# Reshaping a nanobody against a Streptomyces I36 peptidase inhibitor

The starting design was a 118-residue nanobody set against a largely loop-built surface of its target, a Streptomyces protein of peptidase inhibitor family I36.

Target sequence: MRMTRTALAGLAAGAAVAATIALPGTASAAPSGCLEEYICFYSGKDYSGDRCIWSQADPDWQKGNIKCSWADDKNVKSVFNNGTGSTFSGVAYYLEKDYKDRVGCTKQGKGGNLAGTYKVRSHRWIDGSCGS

Starting nanobody: EVQLVESGGGLVQPGGSLTLSCAASGSIFNFYEMAWYRQAPGKKRELVAGIMSDGYTYYMDSVKGRFTISRDNAKNSVYLQMNSLRAEDTAVYYCAAVPISRPNDAYWGQGTLVTVSS

This is the structural model for those sequences.
């Protein structure tokens, strides 16, 4: 895997991700570096910019073993859900820690740009309908 | 596969306390987030509180300050201490184990009923 560093959010200056892979306009293709079973958040549109990825829920992106340091002062502009599960297949994301102030939900196998100005602080898996 | 068994539910008056227990088969704490959910009649199951594999705890606003989640590694158990109970806390309470590598494939217990009534 030669991509934006997955274990480190931050200044991986896209060096390894010479992504010649054009992301299709459909929600069916995962961006390079968005690993299977991961939820992937980006600071730029169309899966560009800084990246943070998780294979688990995170109640506080700025604490714990996995941190998404750029999200403290940058908006999340795109999201891709590369999950393959059968239950709890949607991923909800929130403005505050501990799953408070939900601002979006991305269904399994889907992705796209976020229109708002959202400094996301937590995420968790929910029902794949994203209605709850 | 993880099997979960809840206990400790019952009838309690408003303002009272209960402790729920969730006993798990095998070692759960290295590979699972543990959480409590509840489902009142006619409502969807809702998250109440959780404890992450690294020990971080979180609570929904409706219970914060009244409920405390904890775990006991030696007993492979998770607890929910519920204080200052209110009628709206009446529900079947479920323990869930969420694998950290497959968070959308949770294991569930059978539930324990908590009734808060005068």

All structures and binding effects described here were computed, not measured. Residues are numbered sequentially along each chain, without an antibody scheme.

The nanobody's CDR2 lay over target Pro59, Asp60, Asp98 and Tyr99, while CDR3 reached target Glu37, Ser55, Gln56, Gly85, Phe88 and Trp125. The framework also took part, resting on target Phe88, Tyr99 and Arg124 and forming a salt bridge to Lys100.

## 1. Tyrosine 56 to phenylalanine, aspartate 105 to serine

In CDR2, binder Tyr56 lay against target Pro59 and Asp60 and hydrogen-bonded to Asp98. In CDR3, binder Asp105 only grazed target Gly85 to Thr87. With both replaced, predicted binding was greatly reduced, and no reliable pose emerged. Phenylalanine lacks the hydroxyl needed for the Asp98 bond, but either substitution could have been responsible.

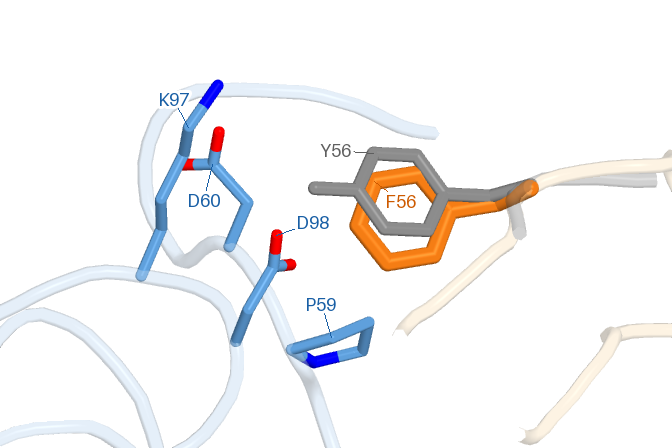
Tyrosine 56 to phenylalanine, overlaid on the earlier pose, with the old side chain gray, the new one orange, and target Pro59, Asp60, Lys97 and Asp98 blue. The close-ups each come from a single predicted structure, whose polar contacts are dashed; only those that persist from model to model count as bonds in the text.

## 2. Isoleucine 100 to leucine

Binder Ile100, in CDR3, rested against target Gln56. The leucine variant was predicted to bind far more weakly and could not be placed with confidence. The two side chains are isomers, so shape probably mattered: isoleucine branches at the beta carbon, which may have restrained the loop.

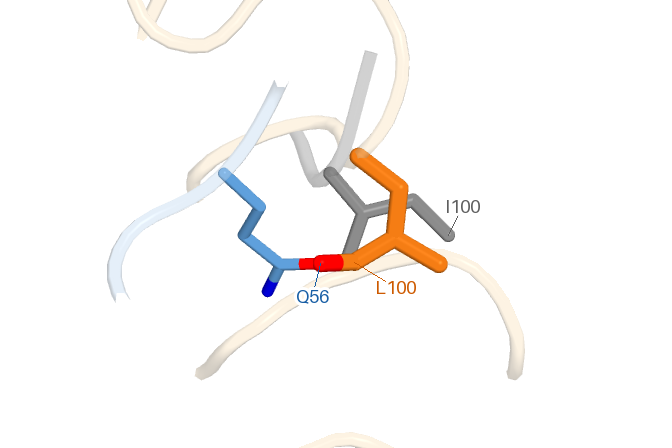
Isoleucine 100 to leucine, beside target Gln56.

## 3. Tyrosine 58 to phenylalanine

This step removed the hydroxyl from CDR2 Tyr58, which contacted target Pro59, Asp98 and Tyr99. The substitution was expected to reduce affinity sharply, and it left the pose uncertain. The hydroxyl may have suited this partly polar patch, although no identified hydrogen bond explained the loss.

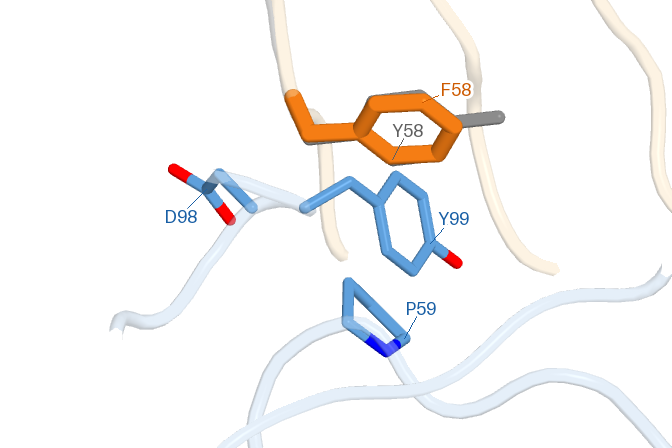
Tyrosine 58 to phenylalanine, overlaid on the earlier pose with target Pro59, Asp98 and Tyr99.

## 4. Tyrosine 56 to arginine, isoleucine 100 to valine

Still in the starting design, binder Tyr56 touched target Pro59, Asp60 and Asp98, and binder Ile100 touched target Gln56. The double variant was predicted to bind more tightly and became the best design so far.

Arg56 formed a salt bridge with target Asp58, lay along Pro59, Lys63 and Gly64, and hydrogen-bonded to the backbone of Asp60 and Lys63. Val100 kept the Gln56 contact and bonded through its backbone to target Ser55, while binder Asn104 gained a hydrogen bond to target Glu37. Arginine plausibly suited a loop offering a carboxylate and backbone carbonyls, but its contribution could not be separated from valine's.

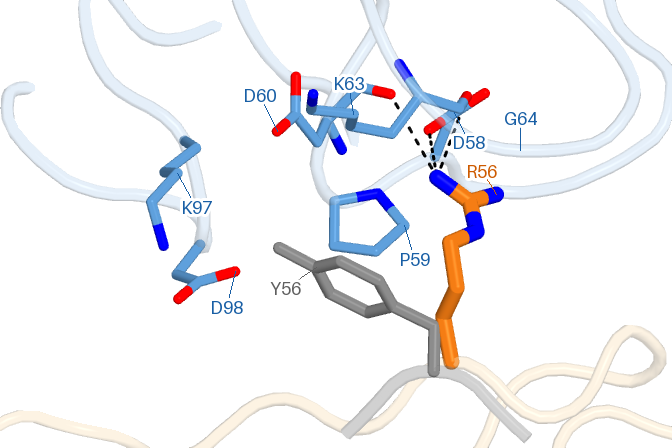
Tyrosine 56 to arginine, among target Asp58, Pro59, Asp60, Lys63, Gly64 and Asp98.

## 5. Valine 100 to methionine

The binder's new Val100, which met target Ser55 and Gln56, was exchanged for a longer, unbranched residue. Predicted binding was reduced, so valine stayed. Met100 preserved both contacts, while binder Asn104 traded its hydrogen bond to target Glu37 for one to Trp125. As with leucine, losing the beta branch may have altered how CDR3 sat.

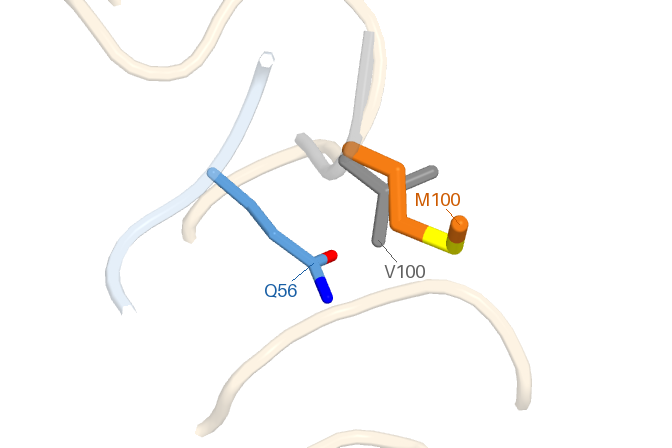
Valine 100 to methionine, next to target Gln56.

## 6. Asparagine 104 to glycine

Asn104 in CDR3 hydrogen-bonded to target Glu37, Gln108 and the Gly85 backbone, and nestled against Gly85, Phe88 and Trp125. Its main chain also paired with that of target Thr87 and Phe88. Removing the side chain was expected to enhance affinity, and the variant became the best design so far.

Gly104 made main-chain hydrogen bonds with target Ser86 as well as Thr87 and Phe88. Glycine's small size and flexibility probably let the two backbones fit together better, outweighing the lost side-chain contacts.

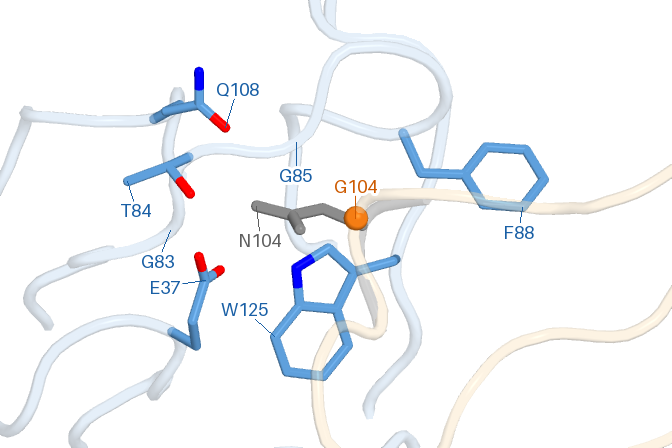
Asparagine 104 to glycine, with target Glu37, Gly85, Phe88, Gln108 and Trp125.

## 7. Tyrosine 58 to tryptophan, serine 101 to glycine

Binder Tyr58 sat on target Pro59, Asp98 and Tyr99, whereas CDR3 Ser101 merely brushed target Glu37 and Ser55. Together the substitutions greatly reduced predicted binding. The nanobody adopted a different pose, with Trp58 against target Glu37 and Gln56, and Gly101 pairing with the backbone of target Ile53 and Cys68. A bulkier ring, a looser loop or both may have disfavored the earlier arrangement.

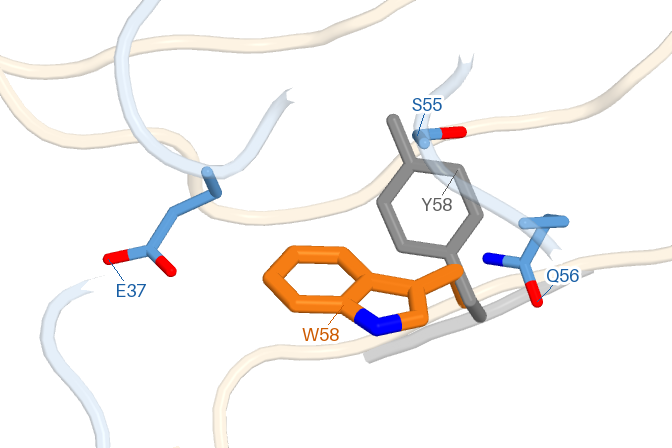
Tyrosine 58 to tryptophan, with the earlier binder overlaid on the new pose near target Glu37, Ser55 and Gln56.

## 8. Valine 100 to serine, proline 103 to tyrosine

Both CDR3 residues contacted target Ser55 and Gln56, and the proline also met Trp125. This variant was predicted to bind much more weakly, with no dependable placement. Valine and proline both restrict the backbone, so the loop may have lost its shape, though neither substitution was tested alone.

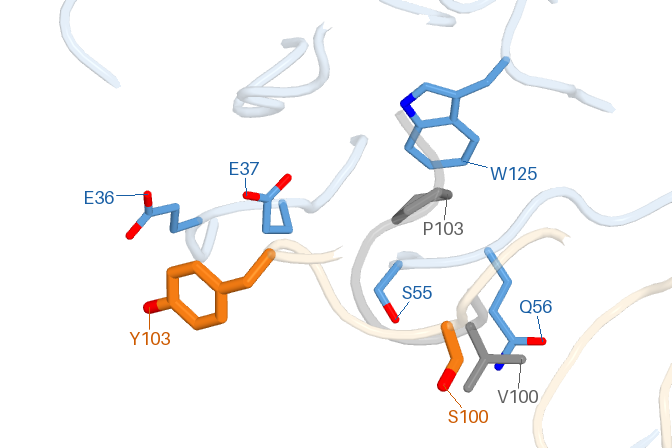
Valine 100 to serine and proline 103 to tyrosine, overlaid on the earlier pose with target Glu37, Ser55, Gln56 and Trp125.

## 9. Glycine 104 to tyrosine, alanine 106 to leucine

Binder Gly104 ran along the target backbone from Ser86 to Phe88, and nearby CDR3 Ala106 leaned on target Phe88. Enlarging both was expected to reduce affinity severely, and no convincing complex resulted. Crowding at either position was a plausible cause.

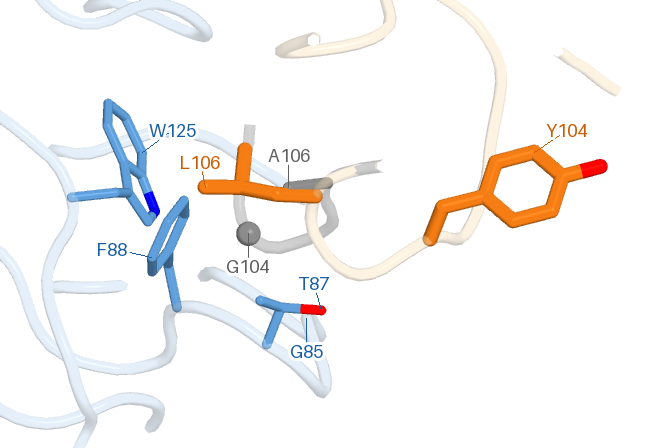
Glycine 104 to tyrosine and alanine 106 to leucine, overlaid on the earlier pose with target Gly85, Thr87, Phe88 and Trp125.

## 10. Valine 98 to tryptophan, proline 103 to glycine

In CDR3, Val98 scarcely reached target Phe88, while Pro103 fitted against target Ser55, Gln56 and Trp125. Predicted binding fell steeply, and the pose was unresolved. Tryptophan may have been too large, or glycine may have sacrificed proline's packing and rigidity.

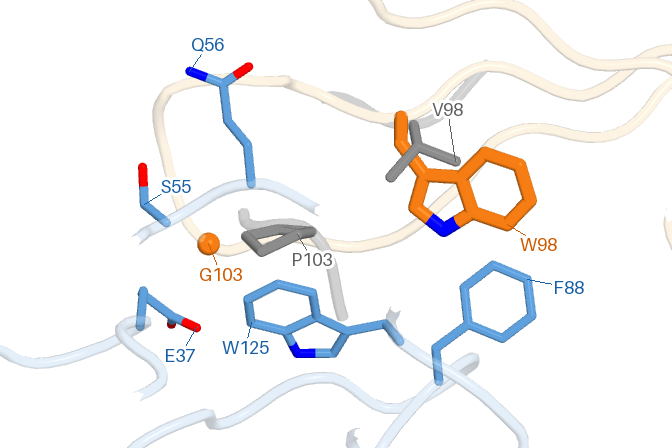
Valine 98 to tryptophan and proline 103 to glycine, overlaid on the earlier pose with target Ser55, Gln56, Phe88 and Trp125.

## 11. Serine 53 to aspartate, glycine 104 to asparagine

This step replaced CDR2 Ser53, which hydrogen-bonded to target Gln56, and restored asparagine where binder Gly104 paired with target Ser86 to Phe88. The result was predicted to bind far more weakly.

Asp53 hardly contacted target Gln56, and Asn104 bonded to target Thr87 and Phe88 but not Ser86. Binder Met52, Lys64 and Asp105 also lost their respective contacts with target Ala57, Asp98 and the Ser86 backbone. Step 6 suggested that asparagine bore part of the cost, and the new charge may have added to it.

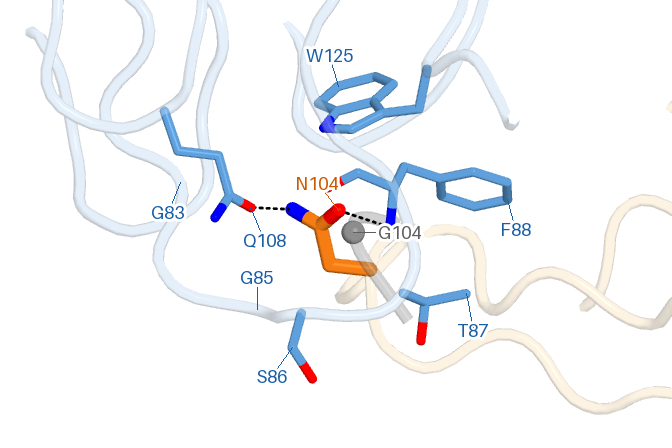
Glycine 104 to asparagine, beside target Gly85, Ser86, Thr87, Phe88 and Trp125.

## 12. Arginine 102 to serine

Arg102 in CDR3 lay against target Glu37, formed a salt bridge with it and hydrogen-bonded to Thr84. This single substitution greatly reduced predicted binding and gave no trustworthy pose. Serine has neither arginine's charge nor its reach, so an important anchor was probably lost.

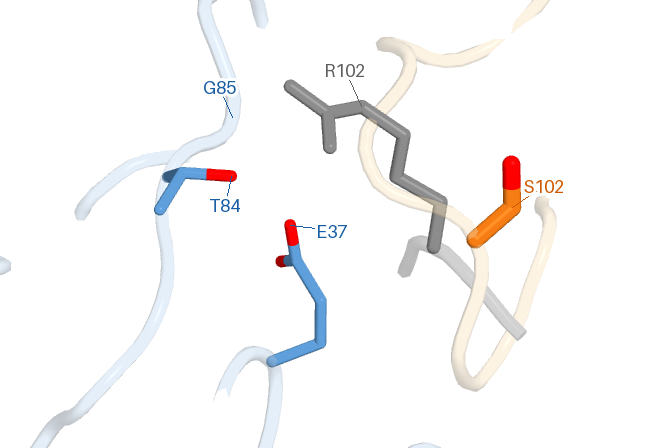
Arginine 102 to serine, overlaid on the earlier pose with target Glu37, Thr84 and Gly85.

## 13. Glycine 104 to glutamine, aspartate 105 to glutamate

Binder Gly104 paired with target Ser86 to Phe88, and binder Asp105 bonded to both the side chain and backbone of Ser86. Lengthening the pair was expected to reduce affinity greatly.

Gln104 reached target Glu37, Gly85 and Trp125 but lost the main-chain bond to Ser86, and Glu105 kept only its bond to that serine's backbone. The new contacts apparently did not repay a poorer fit at Ser86, though each substitution's share was unknown.

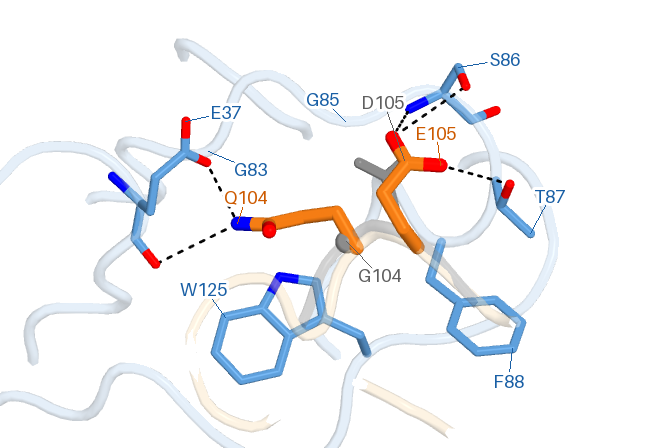
Glycine 104 to glutamine and aspartate 105 to glutamate, with target Glu37, Gly85 to Phe88, and Trp125.

## 14. Arginine 56 to phenylalanine

Binder Arg56 engaged the target loop from Asp58 to Gly64 through a salt bridge, packing and hydrogen bonds. With phenylalanine there, the nanobody was predicted to bind much more weakly. The pose shifted, leaving Phe56 just grazing target Asn65. Arginine and the original tyrosine could both donate hydrogen bonds, suggesting that a purely nonpolar ring was ill suited to this acidic patch.

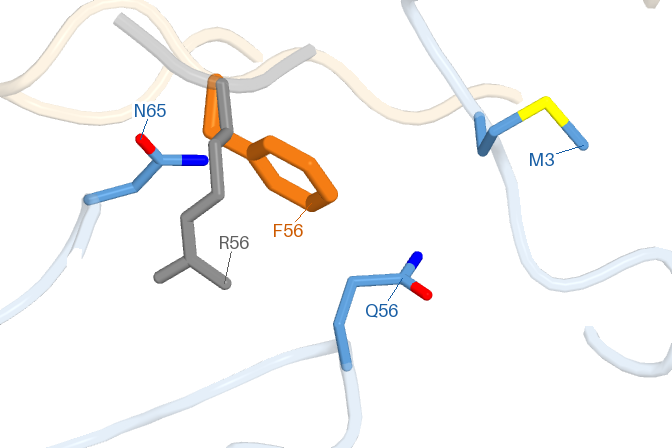
Arginine 56 to phenylalanine, with the earlier binder overlaid on the new pose near target Met3, Gln56 and Asn65.

## 15. Tyrosine 58 to glycine

This substitution stripped away the binder ring that covered target Pro59, Asp98 and Tyr99. Predicted binding was sharply reduced, and the nanobody had no well-defined position. Lost packing was the likely reason, perhaps compounded by a more flexible CDR2.

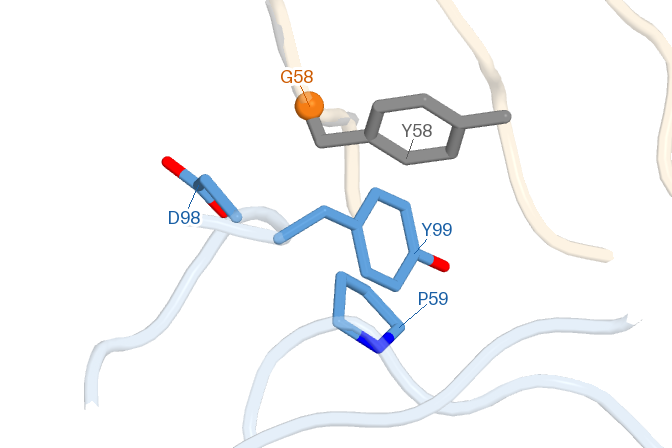
Tyrosine 58 to glycine, overlaid on the earlier pose with target Pro59, Asp98 and Tyr99.

## The final design and what the target favored

The best design overall came from step 6 and carried tyrosine 56 to arginine, isoleucine 100 to valine and asparagine 104 to glycine. It had a confidently modelled interface and was predicted to bind far more tightly than the start.

Final nanobody: EVQLVESGGGLVQPGGSLTLSCAASGSIFNFYEMAWYRQAPGKKRELVAGIMSDGRTYYMDSVKGRFTISRDNAKNSVYLQMNSLRAEDTAVYYCAAVPVSRPGDAYWGQGTLVTVSS

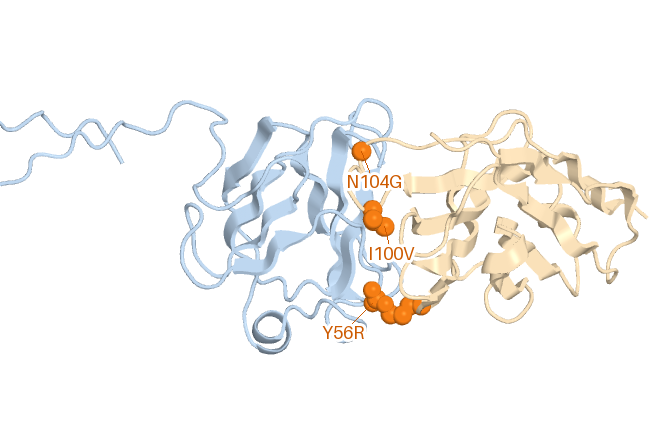
The final complex, with the target pale blue, the binder pale orange and the side chains that differ from the start as orange spheres.

The predictions favored binder arginines at 56 and 102, facing target Asp58 and Glu37, and tyrosine at 58, where even phenylalanine fell far short. In CDR3 they preferred a compact, beta-branched residue at 100 and glycine at 104, pairing with the target backbone from Ser86 to Phe88.

Binder Ser53, Pro103, Asp105 and Ala106 also looked worth keeping, although they were changed only alongside other residues. The framework contacts, including salt bridges from binder Asp61 and Lys64 to target Lys100 and Asp98, went untested. Overall, the predictions argued against removing either arginine, altering Tyr58 or adding bulk where CDR3 met the target's backbone.